Q: How does an antibody grip a site made mostly of loops, where hydrophobic side chains lie among lysines and exposed backbone?

A: It has to cover the nonpolar surfaces while leaving the polar groups with partners or water. The target here is a HIT domain-containing protein. All structures and changes in binding come from computer modelling, with no laboratory measurement.

Q: The target sequence is: MKTIFSKIINKEIKADIVYEDDDIIAFKDIYPAAPIHILFVPKKEIQNLAYATEDDLILLGKIQLAIAKVARDLGIDKEGYRVVSNIGDFGGQTVQQMHYHLLGGKKLGTKMD

The starting Fv is: VH: EVQLVESGGGLVQPGGSLRLSCAASEFTLEEYNMSWVRQAPGKGLEWVSVIARGDVTYYADSVKGRFTISRDSSKNTLYLQMNSLRAEDTAVYYCARITKDPNLKYWGQGTLVTVSS VL: DIQMTQPPSPLFASVGDRVTITCRASQSIFDFLAWYQQKPGKAPKLLIYKASTLQSGVPSRFSGSGSETEFTLTISSLQPDDFATYYCQQTLQPPITFGQGTKVEIK

This is the structural model for those sequences.
């Protein structure tokens, strides 16, 4: 199954890449919900967190550390940011490939929906 | 139901300025990505500008540097400030709400801008 | 920028005809394509989004297909209400460009 993120990983569709290594790509959301809105996508095709297994332990850790690094590089680590991953239809997942949102650059509201 | 009402159109000379307004009702405008789209008489649809929820803005090359999209959350209103107007800016201007899919499901009725000597 | 190309207007058809309108993107847009219907003096109306998803309230005679660069809007049996201009739009990224439109006229 292919998604828009698969196309970005394979460089078939252009994105504004902020971070990339052998396992992870991160790029700006083109319809950002906050002044900083970055999507972190593992290159391994996993539908969402519910489909992760013990084999993904290191990858899941690497995603969190990459988020923290990018937040620090963008200067939002001191003031704070929000990390979100949406799982399934009720969780608001619209692209059926695992990804994490980094949101920041302003004071975020406390409403979680 | 959801409504978008444009206003502020009219006749203006080349080089002049206008500010278009789009009043939203039945939804909170700042919670959505919003767009301006225009249509010259007898011509097709042309995208003009987008403002995302995070206040990041995008413009068509034909209007970049001359037009500014903005919004006032206290008035639930979207604006398009149009400066240095040219004859080719003559069009009906629509505001529209972008869905999360995305697409333009909700449109206003449009307001006519005529740029003529 | 992503260019959207539709066939020359007008397209002549009779009530009951199967009508097919094509749309080509200058580069891959995956499935980020919407179809709109517009009648004179009216704002456009959304018909199809994500290339093939029918908008709520739109008659089932309308369907969309395609991906990447080649897309098709099909009206399975043209009705009198369907004589209008149809636009495709890429919704992948700004500039969110439209095709030039295809007007369906009575034969």
């Amino acid at each position: 199954m292919k998604t828009i993120f698969s196309k970005i990983i394979n460089k078939e569709i252009k994105a504004d890449i902020v971070y990339e290594d052998d396992d992870i790509i991160a790029f700006k959301d083109i319809y950002p919900a906050a002044p900083i809105h970055i999507l972190f996508v593992p290159k391994k095709e996993i539908q969402n967190l519910a489909y992760a297994t013990e084999d993904d332990l290191i990858l899941l850790g690497k995603i969190q550390l990459a988020i923290a690094k990018v937040a620090r590089d963008l200067g939002i680590d001191k003031e704070g940011y929000r990390v979100v991953s949406n799982i399934g239809d009720f969780g608001g997942q619209t692209v059926q490939q695992m990804h994490y949102h980094l949101l920041g650059g302003k004071k975020l509201g406390t409403k979680m929906d | 139901e959801v409504q978008l009402v444009e206003s502020g159109g009219g006749l203006v000379q080349p080089g002049g300025s206008l500010r278009l307004s789009c009043a939203a009702s039945e939804f909170t405008l700042e919670e959505y990505n919003m767009s301006w789209v225009r249509q010259a008489p007898g011509k097709g649809l042309e995208w003009v500008s987008v403002i995302a929820r995070g206040d990041v803005t995008y413009y068509a090359d034909s209007v970049k540097g001359r037009f500014t999209i903005s919004r006032d959350s206290s008035k639930n209103t979207l604006y398009l400030q149009m400066n240095s107007l040219r004859a080719e800016d003559t069009a009906v201007y629509y505001c529209a709400r972008i869905t999360k899919d995305p697409n333009l499901k909700y449109w206003g009725q449009g307001t006519l801008v005529t740029v003529s000597s | 920028d992503i260019q959207m190309t539709q066939p020359p207007s007008p397209l002549f058809a009779s009530v009951g005809d199967r009508v097919t309108i094509t749309c080509r993107a200058s580069q891959s847009i995956f499935d980020f394509l919407a179809w709109y219907q517009q009648k004179p003096g009216k704002a456009p109306k959304l018909l199809i989004y994500k290339a093939s998803t029918l908008q709520s309230g739109v008659p089932s005679r309308f369907s969309g297909s395609g991906s990447e660069t080649e897309f098709t809007l099909t009206i399975s049996s043209l009705q009198p209400d369907d004589f209008a201009t149809y636009y495709c739009q890429q919704t992948l990224q700004p500039p969110i460009t439209f095709g030039q439109g295809t007007k369906v006229e009575i034969k």

What happens with L:Leu92 to Trp and L:Gln93 to Asn?

A: This mutant is predicted to bind far worse. H: and L: mark the heavy and light chains, each numbered sequentially, and target residues have no prefix. L:Leu92 rests against Ile4 and Ile13, while L:Gln93 grazes Lys14 and Ile30. The mutant cannot be placed reliably, so crowding by tryptophan is only a guess.

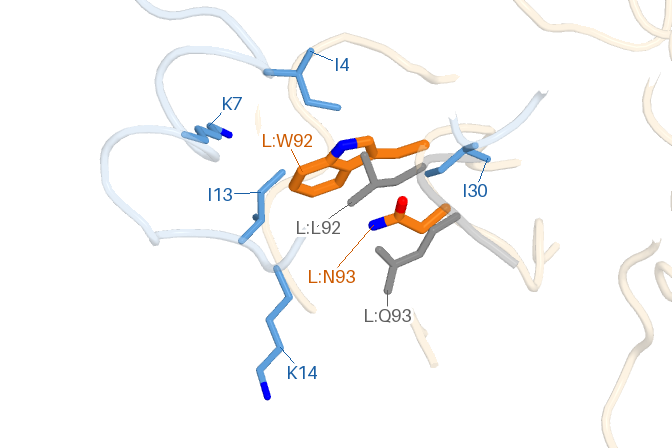
L:Leu92 to Trp and L:Gln93 to Asn near Ile4, Ile13 and Lys14, with old side chains gray, new ones orange and target residues blue. In every panel, a dashed line is a polar contact in that particular model; the text goes by what most predictions agree on, which may be fewer bonds.

Q: What about H:Tyr58 to Arg with L:Phe32 to Trp?

A: It ranks far worse than the template, the best design so far. Arginine loses the tyrosine's hydrogen bond to the Ile30 backbone, and tryptophan meets Val95 instead of Ile4. Either change could be responsible.

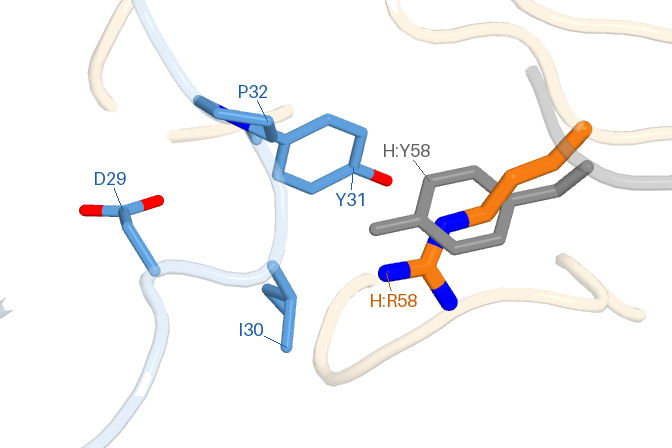
H:Tyr58 to Arg beside Ile30 and Tyr31.

Q: And L:Phe30 to Val with L:Leu92 to Val?

A: Predicted binding is about the same, and the template stays. L:Val30 loses Lys2 but retains Thr3, Ile4 and Lys7. L:Val92 keeps Ile4 and gives up Ile13. Smaller hydrophobic groups apparently cover enough of this patch.

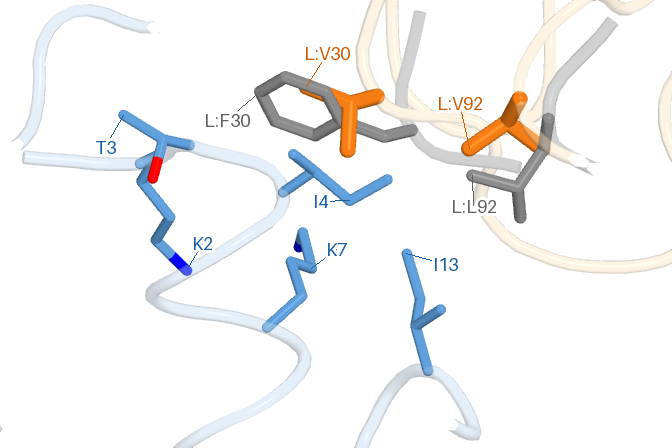
L:Phe30 to Val and L:Leu92 to Val near Ile4, Lys7 and Ile13.

Q: How does H:Gly54 to Trp fare with L:Thr91 to Leu?

A: The pair is expected to reduce affinity. Tryptophan spreads from Pro32 through Pro35 and reaches Lys106, but the glycine's backbone hydrogen bond with Pro32 disappears. So do H:Ala52's contact with Pro32, H:Arg53's with Ala33, and the salt bridge from L:Glu68 to Lys7, suggesting a shifted fit. Position L:91 loses its faint contact with Tyr31.

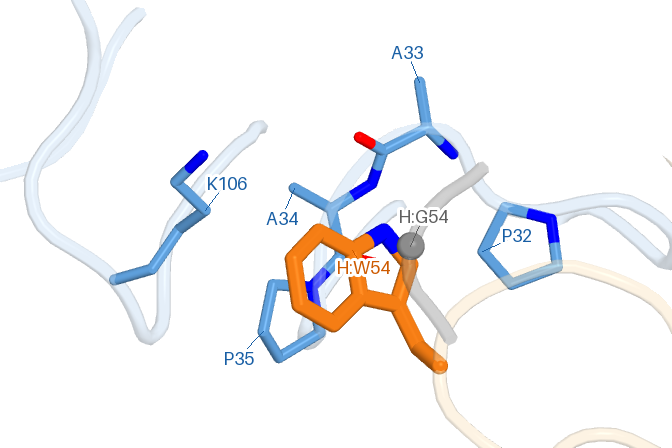
H:Gly54 to Trp beside Pro32, Pro35 and Lys106.

Q: What comes of H:Tyr58 to Asn and L:Pro94 to Leu?

A: This mutant is predicted to bind better and becomes the template. L:Leu94 lies against Tyr31, where proline met Ile30, and H:Ile98 also reaches Tyr31. Burying that ring may outweigh losing both the H:Tyr58 hydrogen bond and L:Phe30's contact with Lys2. H:Asn58 has no lasting target contact.

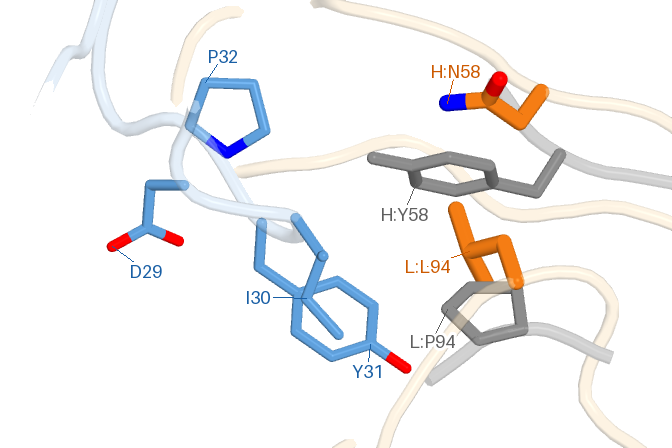
L:Pro94 to Leu and H:Tyr58 to Asn around Ile30 and Tyr31.

Q: What of L:Ser28 to Val with L:Leu92 to Tyr?

A: It ranks far worse, with no dependable model of the complex. L:Ser28 only brushes Glu12 and Ile13 in the template. As with tryptophan earlier, an aromatic at L:92 may be too large beside Ile4 and Ile13, though neither case isolates it.

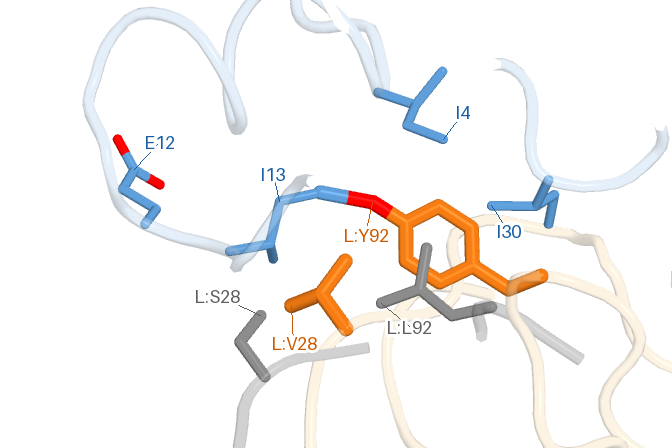
L:Leu92 to Tyr and L:Ser28 to Val near Ile4, Glu12 and Ile13.

Q: Suppose L:Ile29 to Val accompanies L:Phe30 to Val?

A: Expected affinity hardly moves, so neither is kept. Position L:29 loses a marginal contact with Ile13, and L:30 retains Lys7 while leaving Thr3 and Ile4. The phenyl ring again seems dispensable.

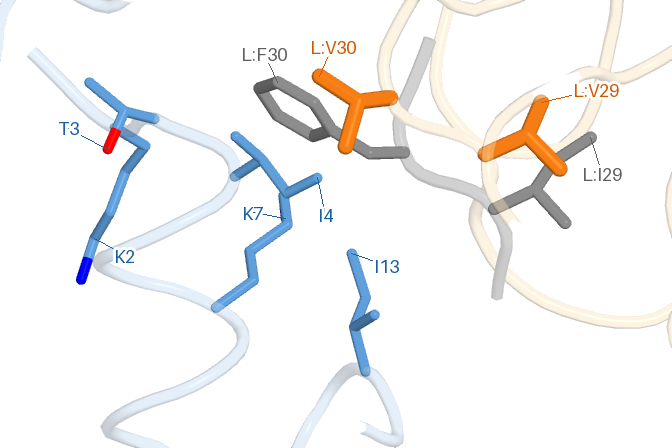
L:Phe30 to Val and L:Ile29 to Val near Ile4, Lys7 and Ile13.

Q: And L:Phe32 to Tyr with L:Ile96 to Pro?

A: Together they are expected to enhance affinity, and both enter the template. Tyrosine touches Ile4 as phenylalanine does, and proline skims Tyr31 as isoleucine does. The contacts leave the gain unexplained, although proline might stiffen its loop.

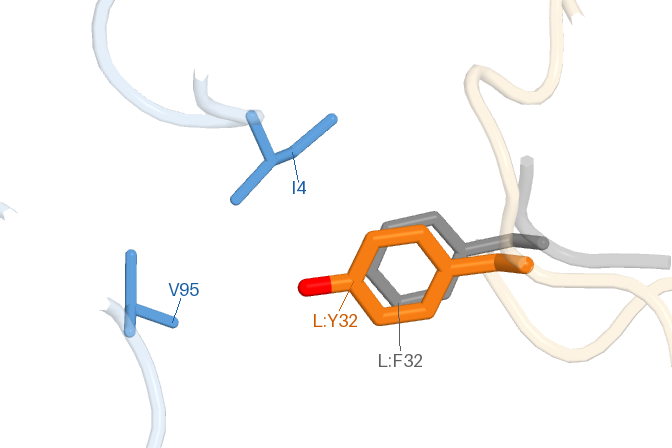
L:Phe32 to Tyr near Ile4 and Val95.

Q: What follows from H:Ala52 to Ser and L:Leu92 to Val?

A: The mutant ranks better and takes over as template. Serine stays against Tyr31 and Pro32, and its hydroxyl allows a new hydrogen bond to the Pro32 backbone. Valine retains Ile4 and Ile13. That bond plausibly helps, but the two effects are not separated. L:Glu68 also comes close to the like-charged Glu12.

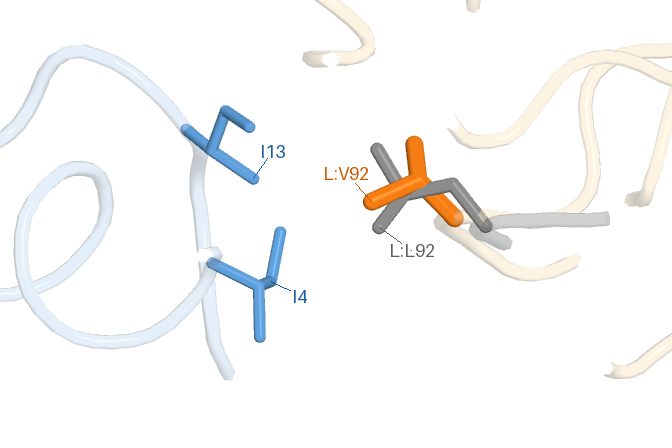
L:Leu92 to Val beside Ile4 and Ile13.

Q: How about H:Asn33 to Phe with L:Pro96 to Thr?

A: Binding is predicted to be far worse. Phenylalanine extends beyond asparagine's Tyr31 contact to Pro32 and Ala33, but H:Val50 and H:Ser52 lose Tyr31, and H:Gly54 loses its backbone bond. The ring may wedge the loops apart. Threonine, like proline, scarcely meets Tyr31.

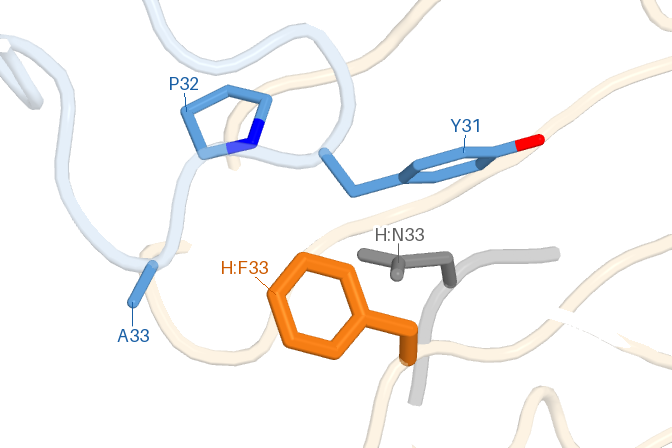
H:Asn33 to Phe beside Tyr31, Pro32 and Ala33.

Q: What do H:Ser52 to Val and H:Gly54 to Tyr do?

A: They are expected to reduce affinity greatly. Both positions lose their hydrogen bonds to Pro32, and L:Gln93 loses one that it makes to the Lys14 backbone in the template. H:Tyr54 touches Ala33, Ala34 and Leu108 and bonds with Lys106 and Gly109, while L:Ser28 gains Ile13. These additions apparently cannot make up for the losses.

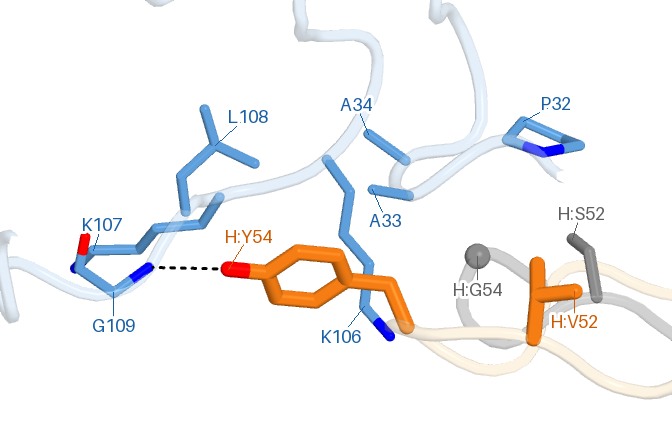
H:Gly54 to Tyr and H:Ser52 to Val near Pro32, Lys106 and Gly109.

Q: And L:Leu94 to Phe with L:Pro96 to Lys?

A: That ranks far worse. Phenylalanine adds Ile30 to its Tyr31 contact, and lysine hydrogen-bonds to Tyr31, yet L:Val92 loses Ile4 and L:Gln93 loses its Lys14 bond. Extra bulk may displace the loop, and partly burying a charge could be costly.

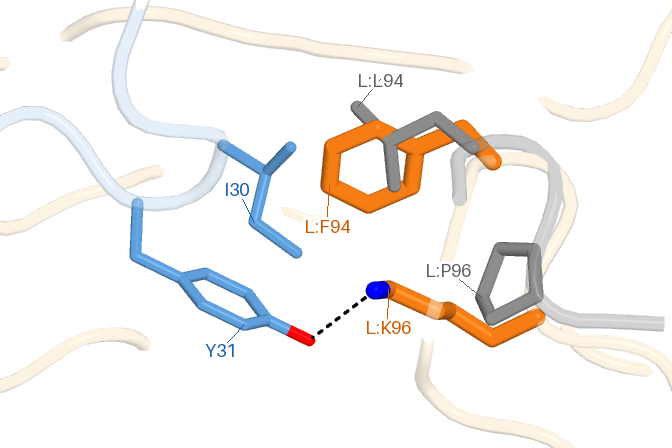
L:Leu94 to Phe and L:Pro96 to Lys beside Ile30 and Tyr31.

Q: What about H:Ser52 to Ala with H:Gly54 to Asn?

A: A large drop in affinity is predicted. Alanine still touches Tyr31 and Pro32, and asparagine meets Ala33 and Ala34, but both Pro32 hydrogen bonds vanish, along with the bond to Lys14. Glycine may permit a backbone shape or close approach that side chains hinder.

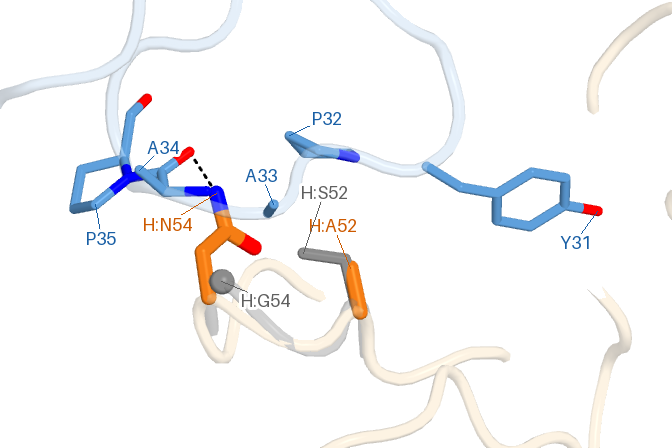
H:Gly54 to Asn and H:Ser52 to Ala near Pro32, Ala33 and Ala34.

Q: How do H:Asp55 to Gly and H:Asn58 to Thr compare?

A: The mutant ranks about level, leaving the template unchanged. Neither position contacts the target consistently, before or after.

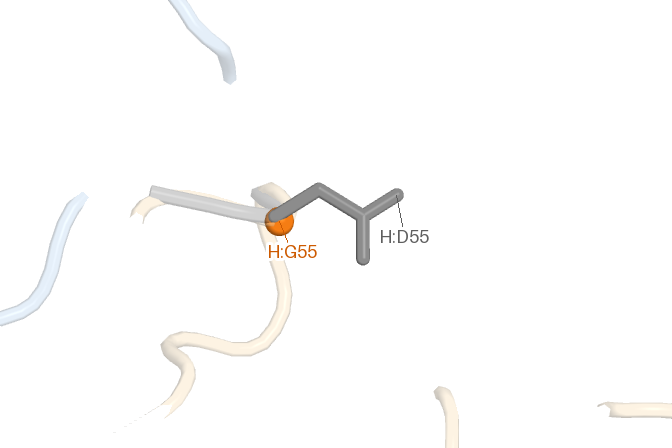
H:Asp55 to Gly, with no target residue close enough to draw.

Q: And H:Gly54 to Asp with L:Ser28 to Phe?

A: It is predicted to bind far worse, and its placement is too uncertain to read contacts from. Losing glycine beside Pro32 fits the earlier pattern, but a ring near Glu12 and Ile13 could also contribute.

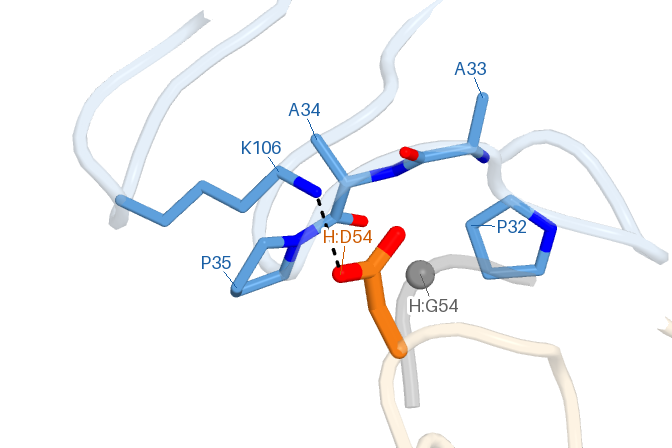
H:Gly54 to Asp near Pro32, Ala33 and Lys106.

Q: Which design is best overall?

A: The template carrying H:Ser52, H:Asn58, L:Tyr32, L:Val92, L:Leu94 and L:Pro96. It ranks far better than the start, with a confidently modelled interface.

Its sequence is: VH: EVQLVESGGGLVQPGGSLRLSCAASEFTLEEYNMSWVRQAPGKGLEWVSVISRGDVTNYADSVKGRFTISRDSSKNTLYLQMNSLRAEDTAVYYCARITKDPNLKYWGQGTLVTVSS VL: DIQMTQPPSPLFASVGDRVTITCRASQSIFDYLAWYQQKPGKAPKLLIYKASTLQSGVPSRFSGSGSETEFTLTISSLQPDDFATYYCQQTVQLPPTFGQGTKVEIK

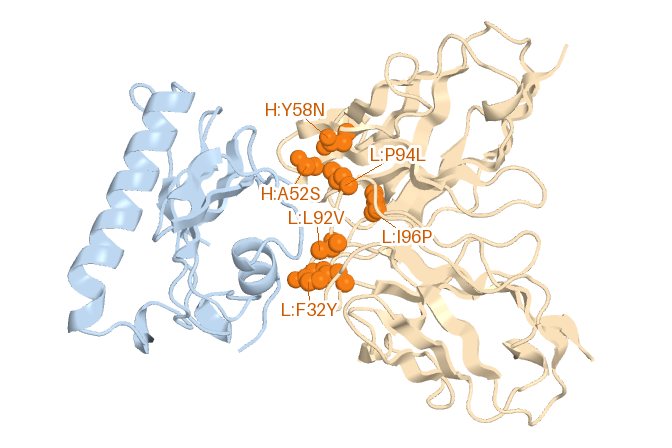
The final complex, with the target pale blue, the binder pale orange and side chains that differ from the start as orange spheres.

Q: What does this target want from a binder?

A: The predictions favor a close fit around Tyr31 and Pro32. Glycine at H:54 and a small hydroxyl side chain at H:52 bond to the Pro32 backbone, while H:Asn33, H:Val50, H:Ile98, H:Pro102 and L:Leu94 surround Tyr31, with proline nearby at L:96. The Ile4 and Ile13 patch suits leucine or valine at L:92, with tyrosine at L:32 and phenylalanine or valine at L:30. L:Glu68 pairs with Lys7, and L:Gln93 bonds to the Lys14 backbone.

Since every replacement comes paired, individual blame is tentative. Still, the predictions argue against replacing H:Gly54, putting aromatics at L:92 or H:33, or combining a ring at L:94 with lysine at L:96. Added contacts tend not to pay when they cost the backbone hydrogen bonds at Pro32.